Engineer: An arginine in a long loop of the target, bacterial diaminobutyrate--2-oxoglutarate transaminase, faces the framework of our nanobody binder.

The target sequence: MAAGLATLRFIKEQELPERARLLGERLQHRLDALADRQDCIGDVRGLGLMVGVEIVDGREQPDRLGHIPASPRLAAQIQQECLKCGLILEVGGRHSSVIRFLPPLIITEEQVDEIIDRFSEAVQAAREALSC

The starting nanobody: QVQLQESGGGLVQAGGSLRLSCAASGYISSRQPMGWYRQAPGKEREFVAAIFGSGRTKYADSVKGRFTISRDNAKNTVYLQMNSLKPEDTAVYYCAALQSSLAGDSYWGQGTQVTVSS

Modelled complex:
Amino acid sequence: MAAGLATLRFIKEQELPERARLLGERLQHRLDALADRQDCIGDVRGLGLMVGVEIVDGREQPDRLGHIPASPRLAAQIQQECLKCGLILEVGGRHSSVIRFLPPLIITEEQVDEIIDRFSEAVQAAREALSC
Amino acid sequence: QVQLQESGGGLVQAGGSLRLSCAASGYISSRQPMGWYRQAPGKEREFVAAIFGSGRTKYADSVKGRFTISRDNAKNTVYLQMNSLKPEDTAVYYCAALQSSLAGDSYWGQGTQVTVSS
Repeated sequence: MAAGLATLRFIKEQELPERARLLGERLQHRLDALADRQDCIGDVRGLGLMVGVEIVDGREQPDRLGHIPASPRLAAQIQQECLKCGLILEVGGRHSSVIRFLPPLIITEEQVDEIIDRFSEAVQAAREALSC
Repeated sequence: QVQLQESGGGLVQAGGSLRLSCAASGYISSRQPMGWYRQAPGKEREFVAAIFGSGRTKYADSVKGRFTISRDNAKNTVYLQMNSLKPEDTAVYYCAALQSSLAGDSYWGQGTQVTVSS
């Protein structure tokens, strides 16, 4: 009885569900800002701290529905550049063009910002490596 | 929600010029990729030009060298300068906010008619 109540109070006092939501919103906000600067980022979406970033090829002609094609080559290169700076991210999705972030629930705001800074540098390095 | 409104269409003789405008109501990022499409009667809508957040542009082969896309972020407006117009450029021209397929449907304007007489 007492141990169960203490556990519930800890969860409530740490506000872990709300904190995860706010940090996830921070992560997505930072990625949206990067998308404004990098036309190879076509979509950012997520649920809490699980966030996906679709990589697109802005060199290709958009289709007749106004969609910019996915770029699995650039996504793979971004993943490689991330690894060089110690950032381990997954690539997946229907076209192998979605980079997935799944940071731990205890991540700090500073660590979210560091992840995005490293990701931003990796995106730029990948674009330079592929001349796109 | 963003709404797009085209203007500047009309009737022009072959060899002439027109400038289309696309005004966005509501907030749109200065880096939002924007495009122009056109649809002639009985044909599918086709890509004409795009301008990306970086300022990079892309054109369909059929209009390259004759059409120029540009944007004025202060006015929230995208332009299509159409020079050396040909009868085959006759179509309804649509402005679009381009998206990835995962972002859902792109946003489209209502269209403006361009008619090029021979």

What surrounds that arginine?

Analyst: It is the target's R64, salt-bridged to binder E44 and lying against binder Y37, with residues numbered sequentially rather than by an antibody scheme. The binder's CDR3 follows the same loop around G66 and I68 and reaches target strand residues D43, R45 and E54. CDR1 and CDR2 meet the target's acidic D36 and D39. Every structure and binding effect here is computed, not measured.

Engineer: Each step mutates the parent, the best binder so far. What happens to binding when it carries S54G?

Analyst: Binding probably stays level, so the parent stands. This CDR2 serine only grazes the target's D39, as does glycine, which suggests its hydroxyl contributes little.

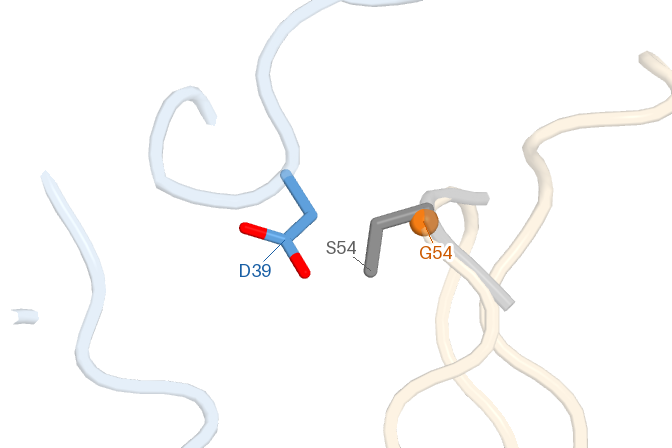
Binder mutation S54G beside target D39, with the old side chain gray, the new one orange and target residues blue. Throughout, dashed lines are the polar contacts of just the one model drawn; some don't hold up in repeat predictions, and the text doesn't count them.

Engineer: Does binding get worse or better with F52W and L102I?

Analyst: Most likely neither, and neither is kept. In CDR2, the larger tryptophan retains the target's I68 and trades G58 for D39 and P62. In CDR3, isoleucine loses the target's D43 but keeps E54 and the backbone hydrogen bond to R45. Both may be tolerated, or their effects may cancel.

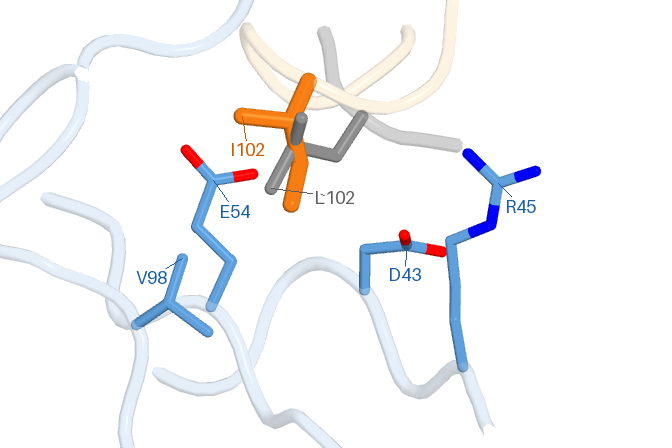
L102I with target D43, R45, E54 and V98.

Engineer: Do P33N and L98Y help or hurt?

Analyst: They are predicted to hurt and are dropped. The binder's P33, in CDR1, rests on target I68, while its L98, in CDR3, fits against target P62, G66 and I68. The variant has no reliable modelled placement. A polar amide and a bulky ring may both suit this nonpolar patch poorly.

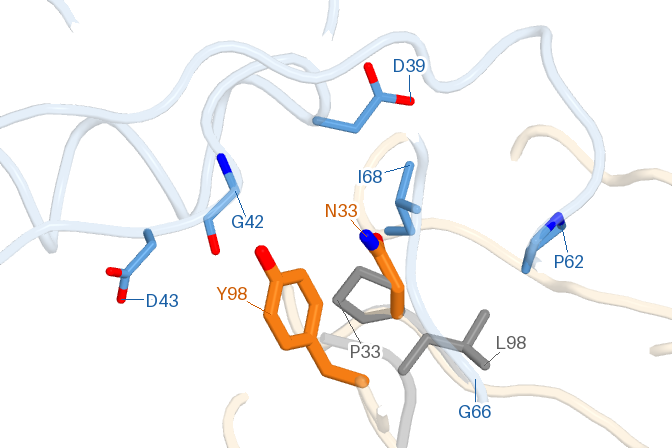
P33N and L98Y laid onto the parent's pose, near target P62, G66 and I68.

Engineer: Can L98V alone be regarded as beneficial?

Analyst: No, it is predicted to be detrimental, so leucine stays. Again the complex cannot be placed with confidence. Valine is hydrophobic too, but shorter and branched nearer the backbone, so the target's P62, G66 and I68 seem to need leucine's shape as well as its greasiness.

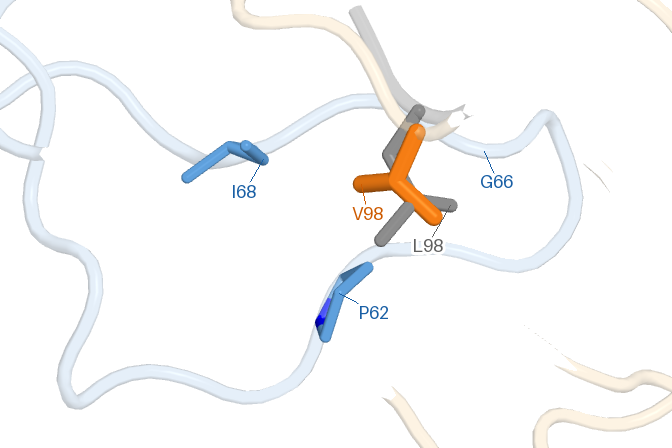
L98V laid onto the parent's pose, with target P62, G66 and I68.

Engineer: What happens with R56K and S106K?

Analyst: Binding probably deteriorates sharply, and both are discarded. In CDR2, R56 forms a salt bridge with target D39 and a hydrogen bond to the G58 backbone. In CDR3, S106 bonds to the backbone of target L65 and G66. No trustworthy pose emerges. Lysine preserves the charge at 56 but not the hydrogen-bond geometry, and either change could be responsible.

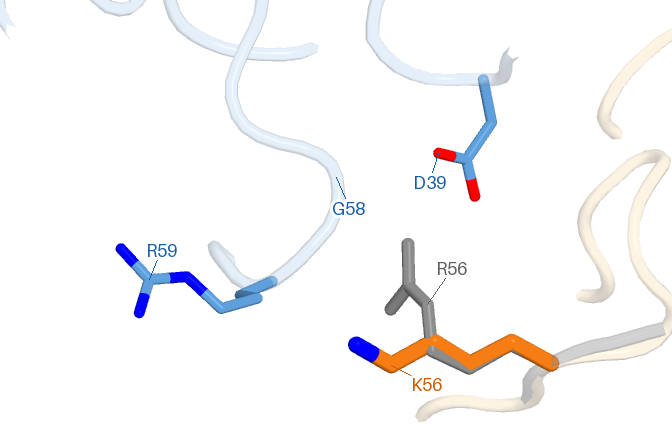
R56K laid onto the parent's pose, with target D39, G58 and R59.

Engineer: Is binding worse or better with S29Y and F52L?

Analyst: Better, most likely, and this becomes the parent. In CDR1, serine brushes target D36, while tyrosine finds no lasting partner. Leucine at 52 keeps target G58 and exchanges I68 for D39. New hydrogen bonds join binder S54 to target D39, binder K58 to target R59, and binder S101 to target E54. The gain may come from the loops resettling, but neither mutation can be credited alone.

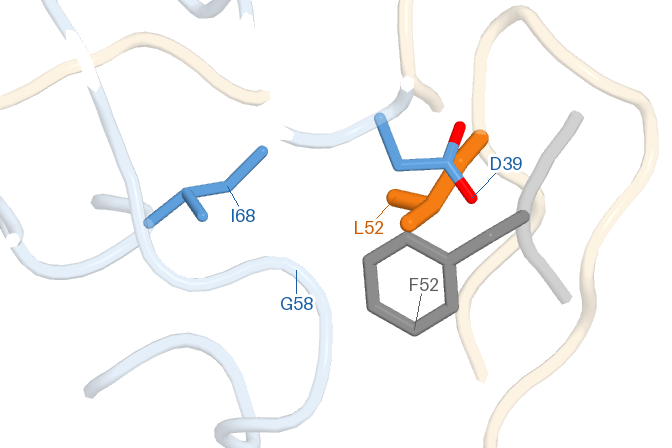
F52L with target D39, G58 and I68.

Engineer: Do S101L and L102F help or hurt?

Analyst: They hurt badly in the prediction, so the parent is unchanged. Binder S101 hydrogen-bonds to target E54, and binder L102 lies against target E54 and R94. The variant's position is uncertain. Leucine cannot replace the serine hydroxyl, and phenylalanine may be too bulky beside it.

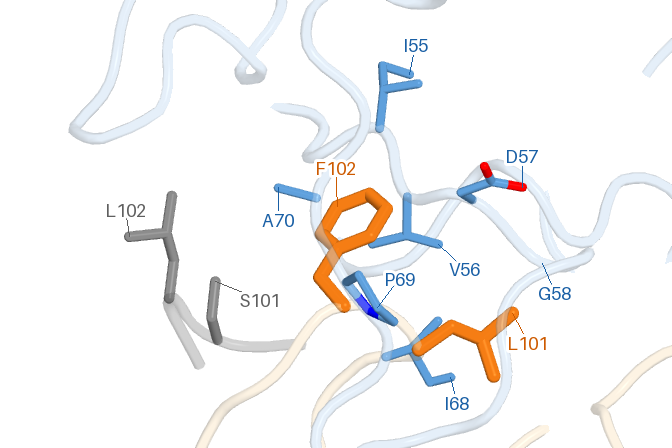
S101L and L102F laid onto the parent's pose, near target V56, D57, G58 and I68.

Engineer: Can G55R with R56N be regarded as beneficial?

Analyst: Yes, the predicted benefit is large, and both are carried forward. In this parent, binder R56 sits near the target's like-charged R127. Asparagine instead lies against target D39 and bonds to its backbone. Where glycine has no steady partner, the new R55 skims target D36. Binder R31 also shifts from target D36 to a salt bridge with D32, and binder Y29 bonds to the backbone of target V44. Relief of charge repulsion is plausible, though the pair isn't separated.

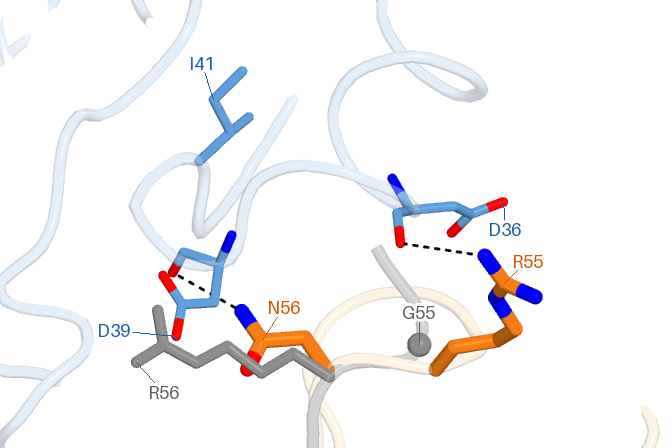
G55R and R56N with target D36, D39 and I41, the old binder laid onto the new pose.

Engineer: What happens when the binder carries Q32R?

Analyst: Binding probably improves, making this the parent. The CDR1 glutamine hydrogen-bonds to target R45, whereas arginine holds no steady contact, so its own contacts don't explain the gain. The effect may be indirect: binder Y29 moves from target V44 to bond with D43, and the backbone of binder L102 bonds to target R45.

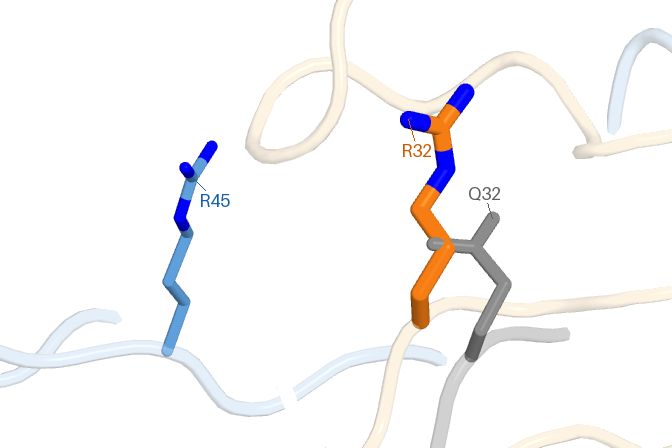
Q32R beside target R45.

Engineer: Worse or better with R31K and D105S?

Analyst: Better, most likely, and both are kept. Lysine stays against target D32 but loses arginine's salt bridge there and its contact with V44. Position 105, in CDR3, makes no stable contact either way. Binder S54 gains a backbone bond to target D36, and binder K58 reaches target Q61. Removing a negative charge might suit this acidic site, but the contacts give no clear explanation.

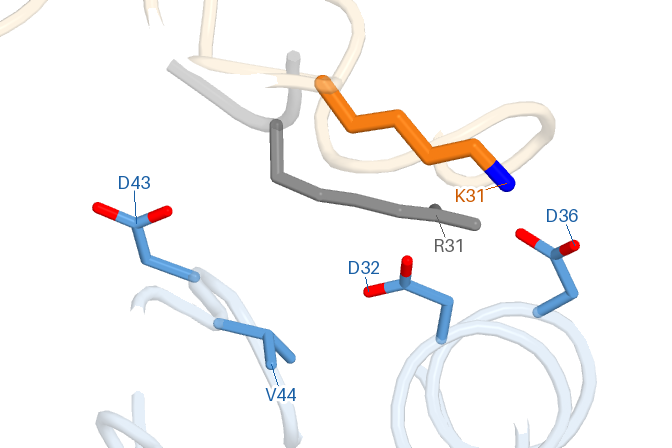
R31K with target D32, D36, D43 and V44.

Engineer: Do Y29I and L98G help or hurt?

Analyst: They are expected to hurt greatly and are rejected. Binder Y29 now bonds to target D43 and leans on R45, and isoleucine lacks its hydroxyl and ring. Glycine at 98 removes the side chain that meets target P62, G66 and I68. No dependable pose remains, and both losses could matter.

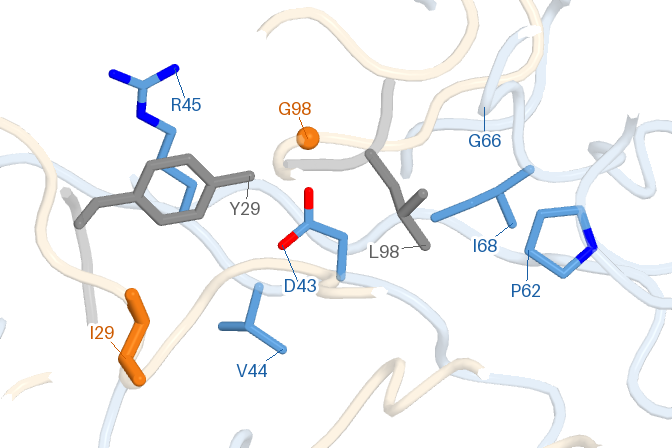
Y29I and L98G laid onto the parent's pose, with target D43, R45, P62, G66 and I68.

Engineer: Can K31M with S106A be regarded as beneficial?

Analyst: No, it is predicted to be strongly detrimental, and the parent stays. Methionine touches target D36 as well as D32, but brings no charge to these acids. Alanine settles on target G66, where serine only brushes L65. The whole pose shifts, breaking hydrogen bonds from binder N56 to target D39 and from binder Q99 to target H67. Added contact at the mutated positions apparently doesn't compensate.

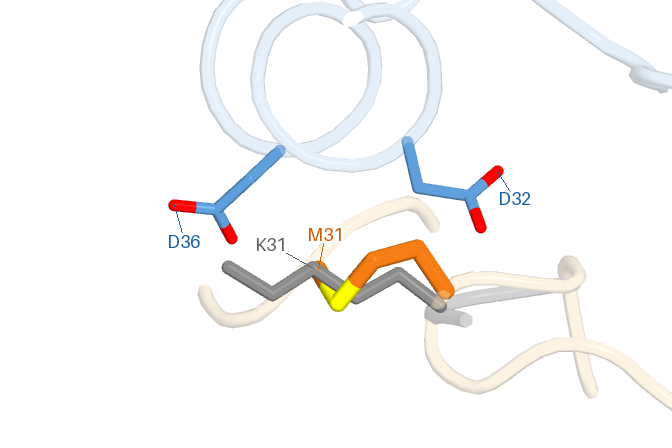
K31M with target D32 and D36, the old binder laid onto the new pose.

Engineer: What happens with Y29M and L102V?

Analyst: Binding probably deteriorates a great deal, so neither survives. Methionine loses tyrosine's hold on target D43 and R45. In this parent, binder L102 nestles among target D43, V44, R45, G52, V53, E54 and V98, while valine retains only V98, presumably for lack of reach. Binder R32 also ends up near the target's positive R45.

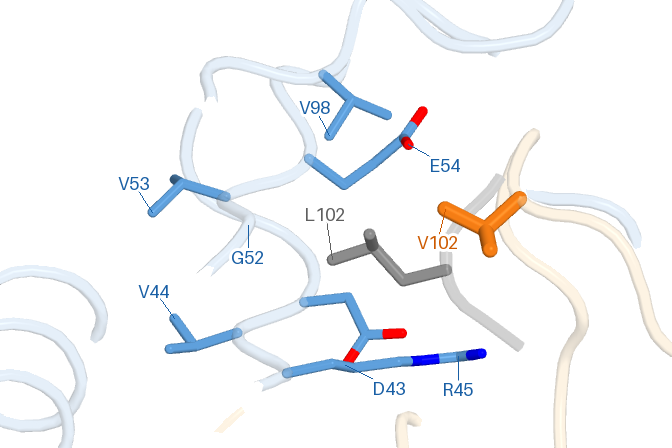
L102V with target D43, V44, R45, G52, V53, E54 and V98.

Engineer: Worse or better with R55K?

Analyst: Most likely neither, so arginine remains. Lysine sits closer against target D36 and bonds to it through the binder's backbone, with no predicted payoff. Either positive side chain seems acceptable beside this acid.

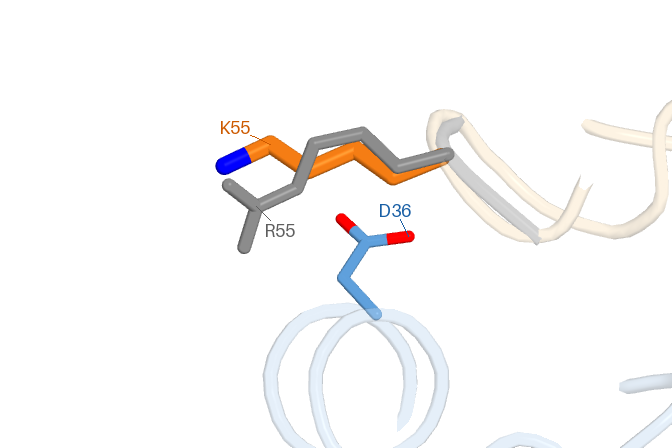
R55K beside target D36.

Engineer: Do P33A and S100N help or hurt?

Analyst: They hurt considerably, as modelled, and are dropped. Binder P33 covers target D43 and I68, while alanine hardly reaches I68. In CDR3, S100 hydrogen-bonds to target D43 and E54. Asparagine touches more of the target but keeps only the bond to D43, and binder Y29 loses that residue. The proline ring and the small serine may each help organize this acidic patch.

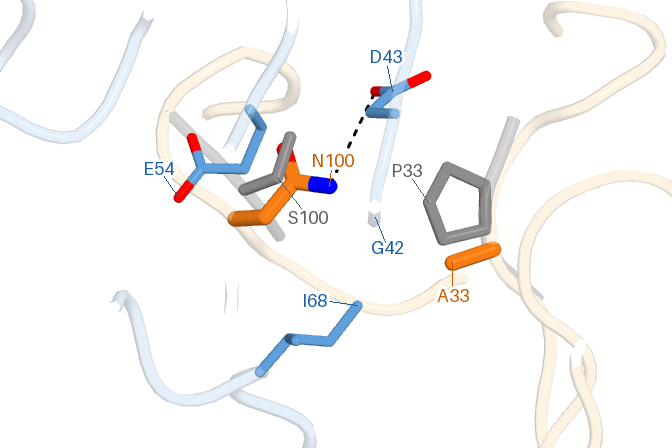
P33A and S100N with target G42, D43, E54 and I68.

Engineer: Can P33S with G53S be regarded as beneficial?

Analyst: No, the prediction is heavily detrimental, and the parent holds. Serine at 33 loses target D43 and only skims I68. In CDR2, where glycine grazes target D36, serine adds a bond to the backbone of target A35. But the pose moves, and binder Y29 again leaves target D43. That repeated loss suggests proline supports CDR1, though it is never changed alone.

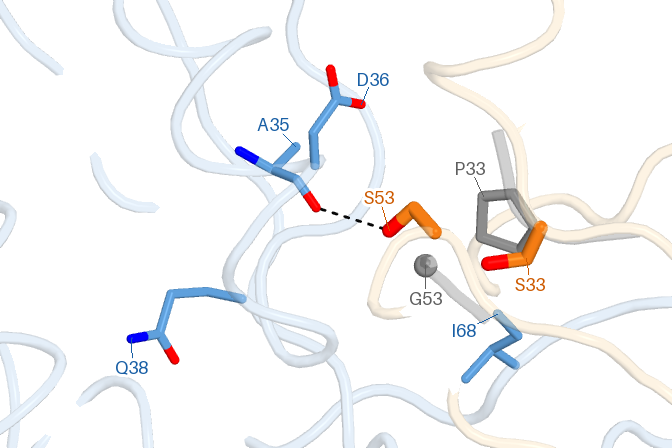
P33S and G53S with target A35, D36, Q38 and I68, the old binder laid onto the new pose.

Engineer: What happens with L98I and S106W?

Analyst: Binding probably deteriorates steeply, so these are discarded. Tryptophan lies against target L65 and bonds to its backbone, more than serine does. Isoleucine, however, gives up target P62 and I68 and scarcely meets G66, while binder P33 also loses I68. This fits a need for leucine's shape, although tryptophan's bulk may share the blame.

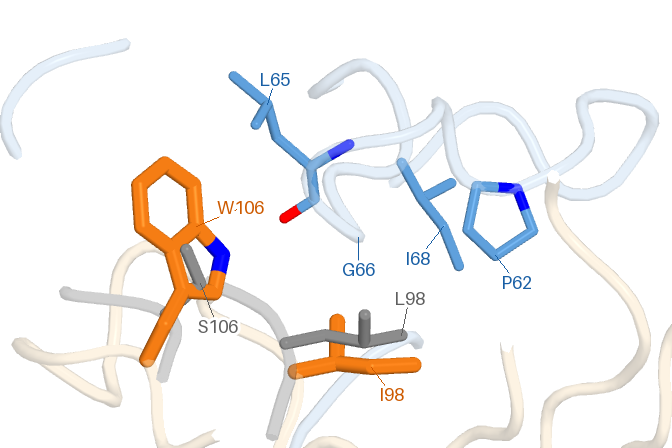
L98I and S106W with target P62, L65, G66 and I68.

Engineer: Which design is best overall?

Analyst: The one carrying S29Y, R31K, Q32R, F52L, G55R, R56N and D105S. It is predicted to bind far better than the start, with a confidently modelled interface.

Its sequence: QVQLQESGGGLVQAGGSLRLSCAASGYIYSKRPMGWYRQAPGKEREFVAAILGSRNTKYADSVKGRFTISRDNAKNTVYLQMNSLKPEDTAVYYCAALQSSLAGSSYWGQGTQVTVSS

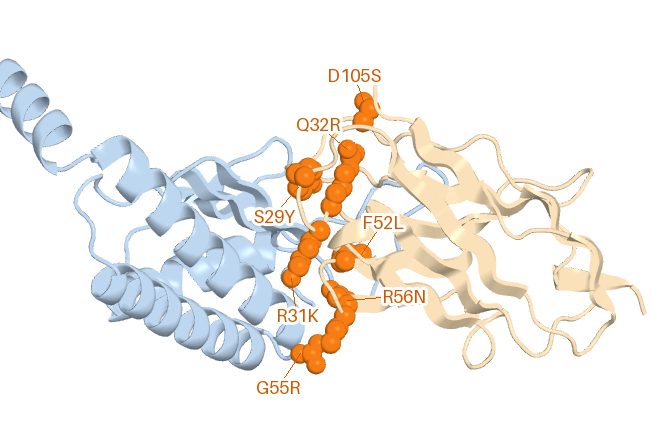
The final complex, with the target pale blue, the binder pale orange and side chains that differ from the start as orange spheres.

Engineer: So what does this target want from a binder?

Analyst: At the target's long loop, the predictions favor leucine at binder position 98 against P62, G66 and I68, with binder P33 also on I68. Binder Y37, E44, F47 and W108 flank that loop, though none is varied.

On the target's strands, they favor hydrogen-bonding side chains for D43 and E54, supplied by binder Y29, S100 and S101, and leucine's reach at binder 102. Toward the target's D32, D36 and D39, they favor binder K31, arginine or lysine at 55, and neutral asparagine at 56. Binder R32 is favored too, apparently indirectly.

They argue against reshaping binder L98, shortening L102, replacing P33 or stripping the hydroxyls that face the acidic strands, although most of that evidence comes from paired mutations. A new contact is a poor trade if the surrounding ones come apart.